Tracing a nanobody's contacts with a LuxR-family protein

The target is a LuxR-family regulatory protein from Flavobacterium.

Target sequence: MESKSTKENQIHQIPAGLLLGDKRTEIFGCRTTKKTFFVTNGQTAHFNEICGKKKAQIFEQMLNDDAAIEDLKHLSQEEAIEKFAFCIYGAADHEADFCEEGELHKADNFICSNNCQCLKWKSKSITVDGIPLTAREIQIVTLMASDLADKQIASELNISESTLNTHKHNLFEKASVHSKSGLITKAINQKIIQ

Starting nanobody, numbered sequentially along the chain: QVQLVESGGGLVQPGGSLRLSCAASGFTFEPYGMAWFRQAPGKEREGVSWLYTEYGVTTYVDSVKDRFTISRHNANNTVYLQMNMLKPEDTAIYYCAATESDTHRLTPDTADYWGQGTQVTVSS

This is the structural model for those sequences.
Amino acid sequence: MESKSTKENQIHQIPAGLLLGDKRTEIFGCRTTKKTFFVTNGQTAHFNEICGKKKAQIFEQMLNDDAAIEDLKHLSQEEAIEKFAFCIYGAADHEADFCEEGELHKADNFICSNNCQCLKWKSKSITVDGIPLTAREIQIVTLMASDLADKQIASELNISESTLNTHKHNLFEKASVHSKSGLITKAINQKIIQ
Amino acid sequence: QVQLVESGGGLVQPGGSLRLSCAASGFTFEPYGMAWFRQAPGKEREGVSWLYTEYGVTTYVDSVKDRFTISRHNANNTVYLQMNMLKPEDTAIYYCAATESDTHRLTPDTADYWGQGTQVTVSS
């Protein structure tokens, strides 16, 4: 997803598929219940009701993700597909997950929960200004948004403070920011953190 | 009793093609998935291609992608592996496997049924 921090992107954007006549499809989920839904052409339904062609595309993506298969192996196919869809596509936004023709698009940024196994899946592409973040970088940004001091962050990550400072420097360059505050602001605006 | 019978193996020159067949019988319910595995001399058995009966999804290991095609004949529950642009490293015994378990990917540990295998040899 392109980073757009204008008022049109943040305040007035309506999720894809929410309005009658918008035949694109958007997947979204509830973090509390872990249930997954979709909306298309003004109608919302449970994920299990999504058409087979769309579900097959999500299943195929999951099957090409070895880490996801391993993490979800305890679930039935239907349960695994729904959980995968939640973790990858669970944010409701203006950028549809499926176009009107029913083709699945690349996922936008979405963190379904802190420390979720899905952060290691290759299908989980979290970017800042389109530049991919590693799982380690995502962990660091998440911890930097917490109330922890750098010493505590380094301890949580089992690294030295010197190593943490190197990661922070690389993050600031990658995100084109100059400070922790700048990084956190950009991360919030781009849905890298809540 | 469930039986899987492979056929179509043989000797072929590099760049050649073969079509393997796996005739499946004896299932009470349609299997959740069927797959081709292969085992080269001195190596562990590895997955090659998978077909999941729900939704018709197929997947492939990277080394055979765009060269091999798994398909199914619905009327006789026969699964095929079309192998094109064969390379010496494709030389192996190829096995058909199936599972009645509701699983996401067939592995040697999750397969319920195996065929006896068919030899594919690509001359160097």

All structures and binding outcomes here are computed predictions, not measurements.

What happens when the nanobody takes Tyr52Asn in CDR2 and Arg105Tyr in CDR3? Predicted affinity decreases sharply. In the starting design, Tyr52 rests against the target's Phe59 and Leu63, while Arg105 forms a salt bridge with target Asp66, hydrogen-bonds to the Leu63 backbone and touches Ile69. The variant cannot be placed reliably. Losing either the aromatic ring or the charge could be responsible.

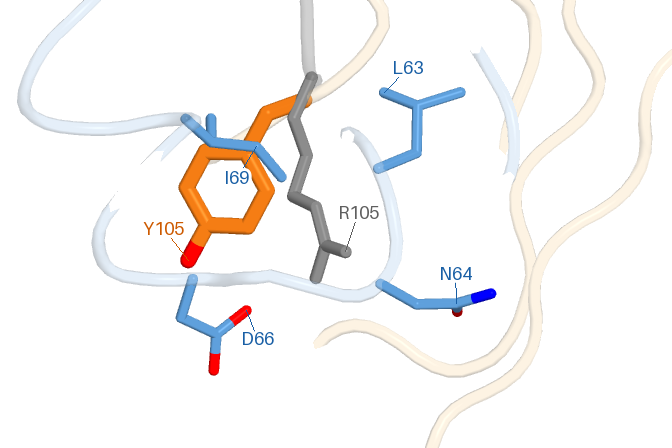
Arg105Tyr overlaid on the earlier pose near Leu63, Asp66 and Ile69, with the old side chain gray, the new one orange and target residues blue. Here and below, any dashes link polar atoms that lie close in one sampled model; the text follows the consensus of the predictions, so the two can differ.

How do Tyr32Arg in CDR1 and Thr103Asp and His104Tyr in CDR3 fare? The predicted effect is neutral, so the starting design remains the running best. Positions 32 and 103 give up their contacts with target Gln77, and binder Asp102 leaves Ser76. Tyr104 keeps histidine's contact with target Met62 and Ala80, losing Ile69 but reaching Phe59, Ser76 and Gln77. Gains and losses may cancel.

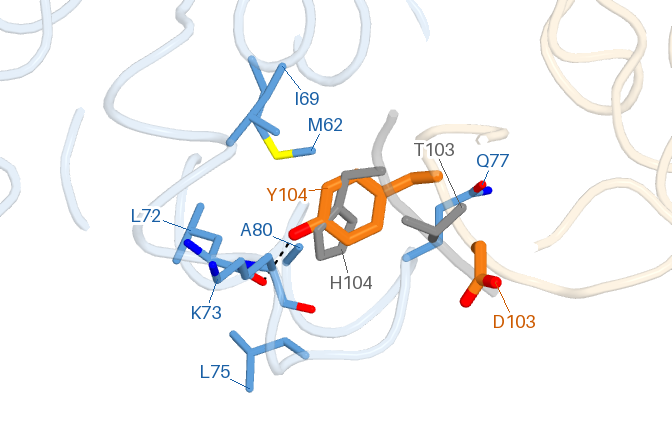
His104Tyr and Thr103Asp near target Met62, Ile69, Gln77 and Ala80.

What about Glu54Asn and Tyr55Asp in CDR2, together with His104Met? This step comes out far behind in the prediction, with no dependable pose. Tyr55 had covered the target's Lys55, Ala56, Phe59 and Ile81 and hydrogen-bonded to Glu78. Aspartate offers little nonpolar surface and could repel Glu78, perhaps undoing any relief from removing binder Glu54's nearby charge. Methionine also lacks the side-chain hydrogen bonding of His104.

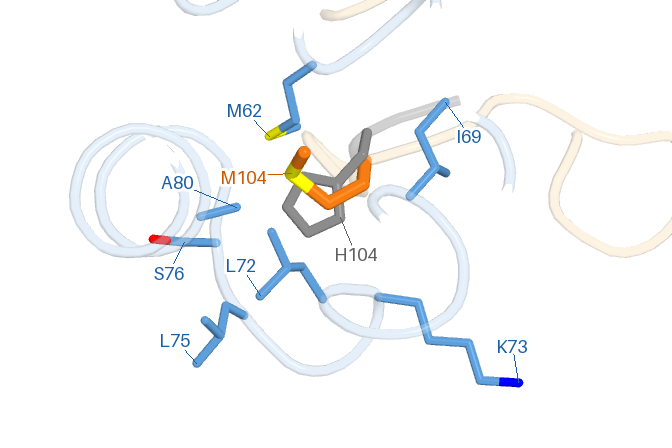
His104Met overlaid on the earlier pose near target Met62, Ile69, Leu72 and Lys73.

What follows from Tyr52Phe plus Thr99Ile and Leu106Arg in CDR3? Predicted affinity increases, and this becomes the running best. Phe52 keeps the packing against target Phe59 and Leu63, suggesting the hydroxyl is dispensable, while Ile99 makes no lasting contact. Where leucine had no stable partner, Arg106 pairs with target Asp66, bonds to the Leu63 backbone and touches Ile69. It takes over from Arg105, which now lies against target Lys73. No substitution can be credited alone.

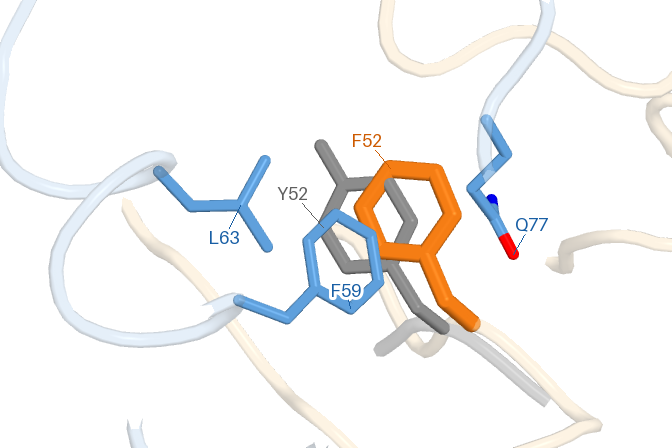
Tyr52Phe beside target Phe59, Leu63 and Gln77.

Where do Phe52His, Val57Ile and Thr103Tyr lead? The predicted effect is negative. His52 holds target Phe59 but loses Leu63, perhaps because a smaller, polar ring suits this greasy patch less. Ile57 in CDR2 meets the same helix residues as valine, and Tyr103, like threonine, only grazes Gln77. In CDR3, Asp102 loses target Ser76, and His104 loses Ile69 and its bond to the Leu72 backbone.

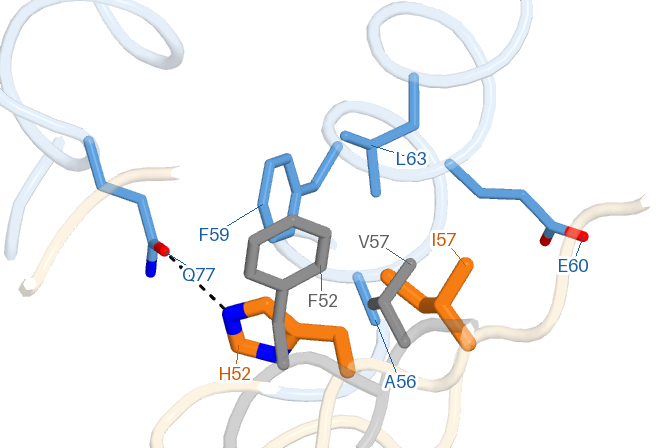
Val57Ile and Phe52His near target Ala56, Phe59, Glu60 and Leu63.

How does the running best respond to Tyr55Phe, Thr59Asn and Arg105Tyr? Predicted affinity decreases steeply, and the binding pose becomes uncertain. Previously, Tyr55 lay on target Lys55, Ala56 and Phe59, binder Thr59 on Leu63, and Arg105 on Lys73. Phenylalanine keeps the ring but drops the hydroxyl, asparagine is more polar than threonine, and tyrosine removes a charge. Their contributions cannot be separated.

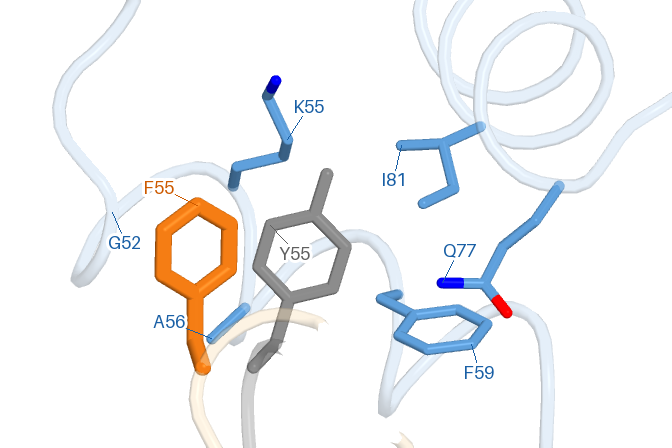
Tyr55Phe near target Lys55, Ala56, Phe59 and Ile81.

What do Phe52Gly, Tyr55Arg and Arg105Lys do? They come out far behind in the prediction. No trustworthy pose emerges, but both CDR2 rings that met target Phe59 are gone, and arginine could bring a positive charge close to target Lys55. These seem likelier causes than the conservative change at 105.

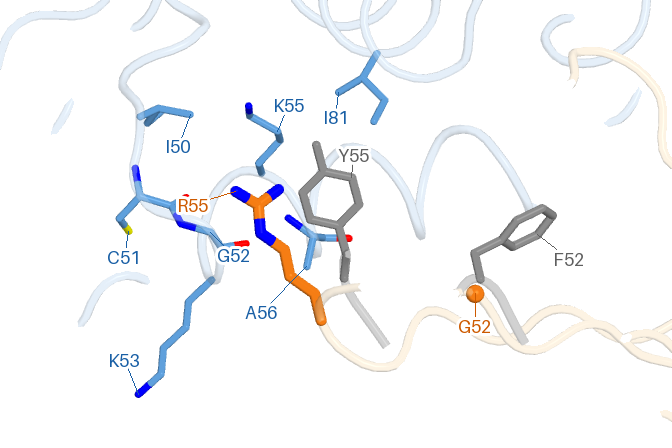
Tyr55Arg and Phe52Gly overlaid on the earlier pose near target Lys55, Ala56 and Ile81.

And Phe52Leu, Tyr55Pro and Thr59Ser? The predicted effect is strongly negative, again without a settled pose. Leucine and serine offer less surface to target Leu63 than the residues they replace. Proline cannot match tyrosine's reach across the target helix and may also distort CDR2.

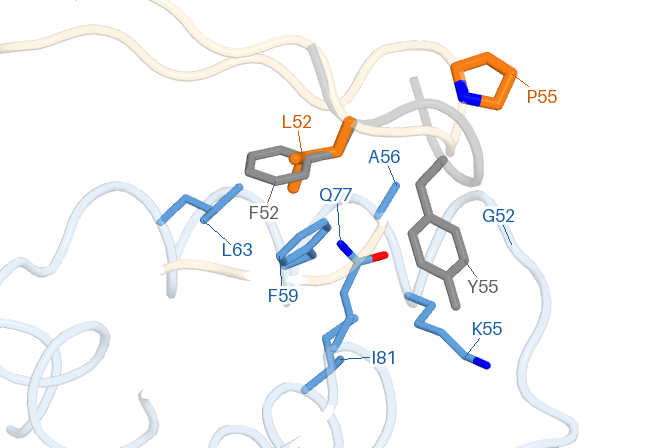
Tyr55Pro and Phe52Leu overlaid on the earlier pose near target Lys55, Phe59 and Leu63.

What comes of Tyr32Pro in CDR1 with Glu100Leu and His104Ile in CDR3? The trio comes out ahead in the prediction and is carried forward. Ile104 gives up histidine's bond to the target's Leu72 backbone, but keeps Met62, Ile69, Leu72, Lys73 and Ala80 and adds Gln77. A nonpolar side chain plausibly suits this largely hydrophobic pocket, although binder Arg106 loses Ile69. Positions 32 and 100 have no stable target contact before or after, but could influence loop shape.

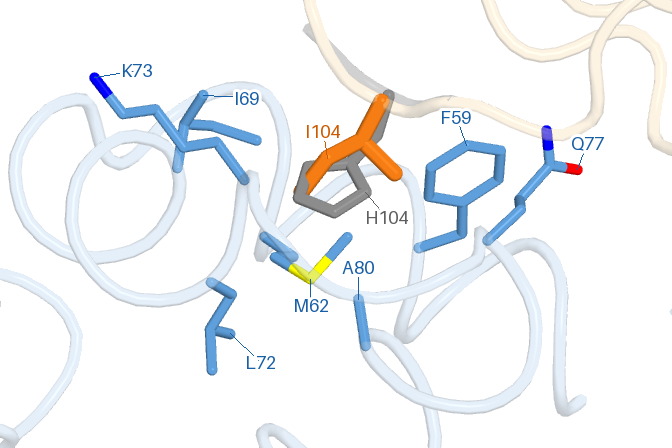
His104Ile among target Met62, Ile69, Leu72, Lys73, Gln77 and Ala80.

What changes with Arg105Lys and Arg106Ser? Predicted affinity stays about level, and neither is kept. Ser106 loses the salt bridge to target Asp66. Lys105 trades packing on Lys73 for Ile69 and pairs with Glu70, though it sits near Lys73's like charge. One salt bridge may stand in for the other.

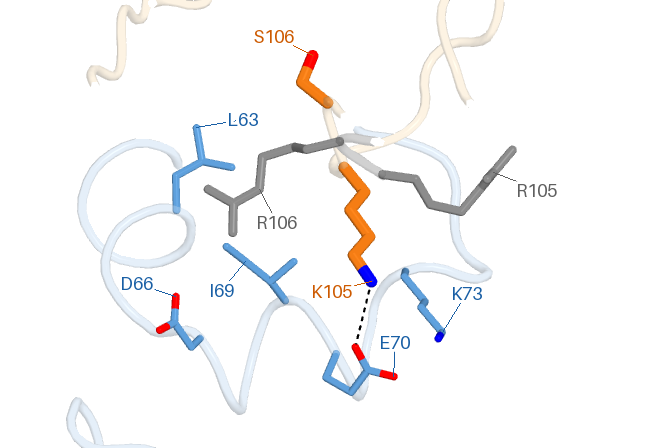
Arg105Lys and Arg106Ser near target Asp66, Ile69, Glu70 and Lys73.

What is the effect of Gly33Ile in CDR1 and Ser101Arg in CDR3? It is predicted to be positive, giving a new running best. Ile33 just brushes target Gln77, which glycine did not, and Arg101, like serine, finds no regular partner. Binder Ile104 gains Phe59, and Asp102 now bonds to the Gln77 backbone through its side chain instead of its own backbone. The benefit may be indirect, through the seating of CDR3.

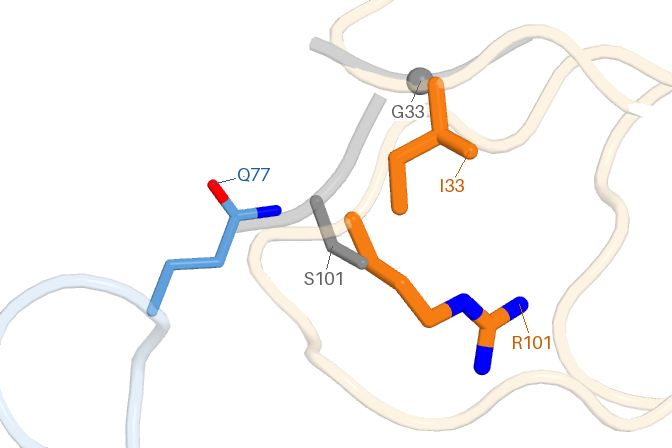
Gly33Ile and Ser101Arg with target Gln77.

How do Tyr55Trp, Val57Met and Ile104Leu compare? Predicted affinity decreases greatly. Tyr55 had touched target Lys55, Phe59, Gln77 and Ile81 and bonded to Glu78, whereas the bulkier tryptophan shifts to Gly52, Lys53 and Ala56. Leu104 retains only Phe59, Met62 and Lys73, and binder Asp102 loses Ser76 and Gln77. Met57 adds Leu63 and binder Lys65 pairs with target Asp66, but these gains apparently cannot offset the disruption in both loops.

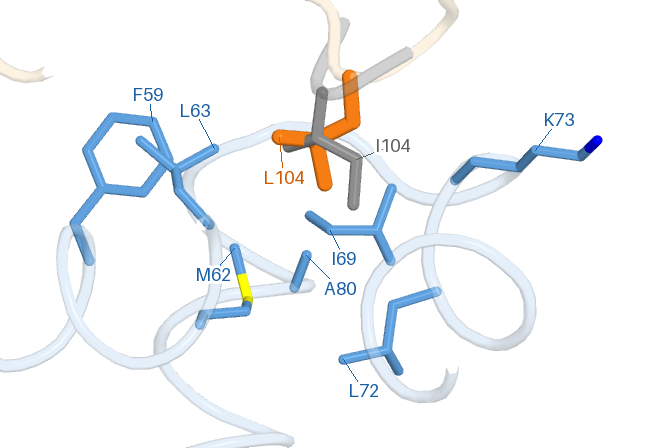
Ile104Leu near target Phe59, Met62, Ile69, Lys73 and Ala80.

What about Glu30Asp in CDR1 and Asp109Glu in CDR3? The predicted effect is negligible. Both preserve their charge, and neither position engages the target consistently before or after. The running best stands.

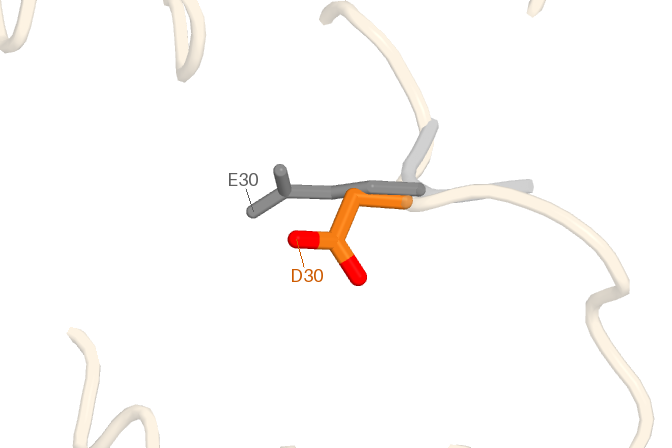
Glu30Asp, with no target residue close enough to draw.

And if Glu30Asp is paired with Phe29Ser? The variant comes out level in the prediction and is set aside. Neither the old nor the new side chains hold a target contact, which may explain why even losing a ring in this part of CDR1 matters little.

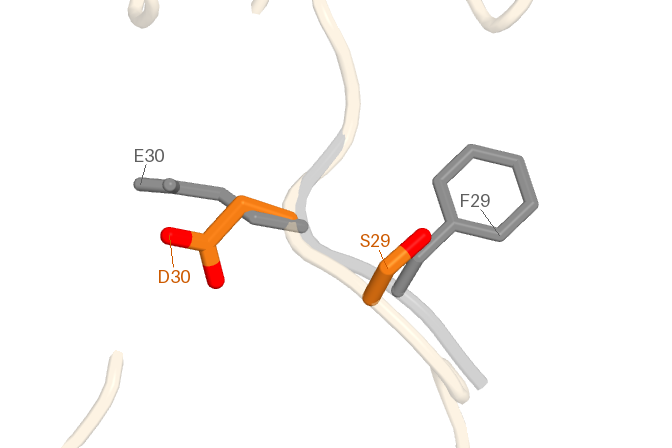
Phe29Ser and Glu30Asp, with no target residue near enough to show.

Where do Tyr55Gly, Asp102Asn and Ile104Leu leave the design? It comes out far behind in the prediction. Gly55 merely skims target Ala56 in place of tyrosine's broad contact. Asn102 touches Gln77 but loses the hydrogen bond and Ser76, while Leu104 loses Leu72, Gln77 and Ala80. Binder Thr103, Arg105 and Arg106 also shed contacts. Leucine's different branching may fit the pocket poorly, but both of its appearances coincide with losing Tyr55.

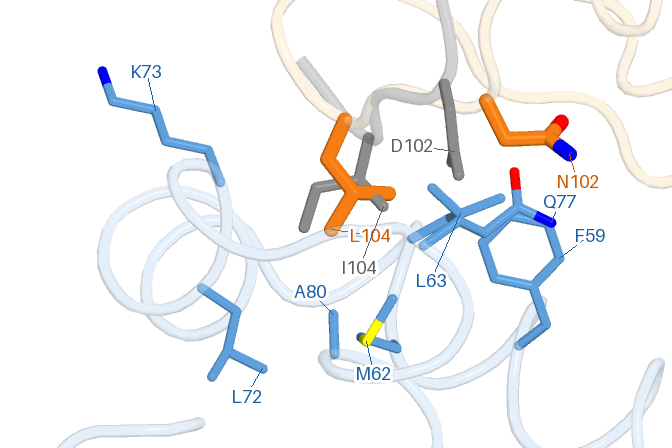
Ile104Leu and Asp102Asn near target Phe59, Met62, Leu72, Gln77 and Ala80.

What do Arg106Ile and Asp109Gly bring? Predicted affinity is essentially unchanged, so neither is adopted. Ile106 gives up arginine's bonds to target Asp66 and the Leu63 backbone, binder Thr59 loses Leu63, and position 109 still has no stable contact. Arg105 now pairs with target Glu70, close to Lys73, again suggesting that another salt bridge can compensate.

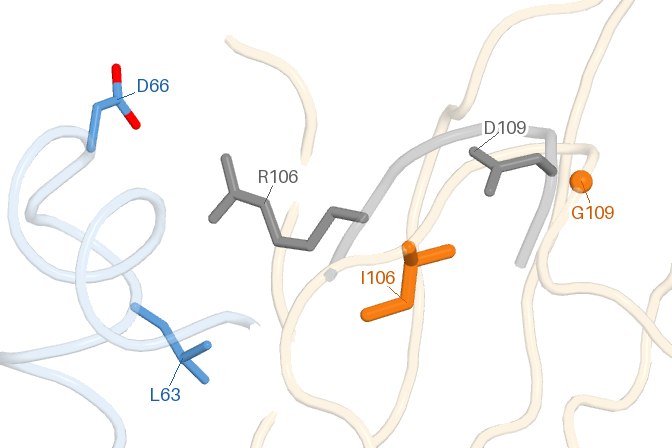
Arg106Ile and Asp109Gly with target Leu63 and Asp66.

The best design overall carries Tyr32Pro, Gly33Ile, Tyr52Phe, Thr99Ile, Glu100Leu, Ser101Arg, His104Ile and Leu106Arg. It comes out far ahead of the start in the prediction, with moderate confidence in its modelled interface.

Final sequence: QVQLVESGGGLVQPGGSLRLSCAASGFTFEPPIMAWFRQAPGKEREGVSWLFTEYGVTTYVDSVKDRFTISRHNANNTVYLQMNMLKPEDTAIYYCAAILRDTIRRTPDTADYWGQGTQVTVSS

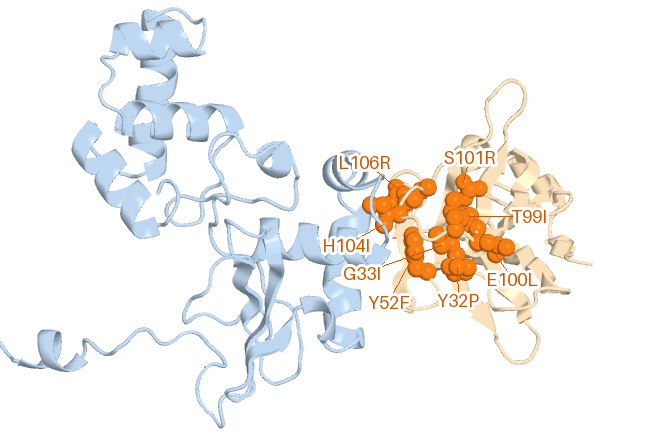
The final complex, with the target pale blue, the binder pale orange and side chains that differ from the start as orange spheres.

Against this target, the predictions favor nonpolar packing from two loops, edged with polar contacts. In CDR2, they favor phenylalanine at 52 against target Phe59 and Leu63, and tyrosine at 55 spanning Lys55, Phe59 and Ile81 while bonding to Glu78. Binder Val57 and Thr59 extend the contact along that helix. In CDR3, they favor isoleucine at 104 in the pocket around target Met62, Ile69, Leu72 and Ala80, with Asp102 and Thr103 hydrogen-bonding to Gln77. A positive side chain at 105 or 106 that reaches target Asp66 or Glu70 looks useful, though the exact pairing can vary.

The predictions argue most against replacing Tyr55, since every variant doing so falls far behind, although always alongside other substitutions. With the same caveat, they disfavor nonaromatic or more polar residues at 52, leucine at 104 and tyrosine at 105. Positions 29, 30 and 109 appear tolerant of the changes tried.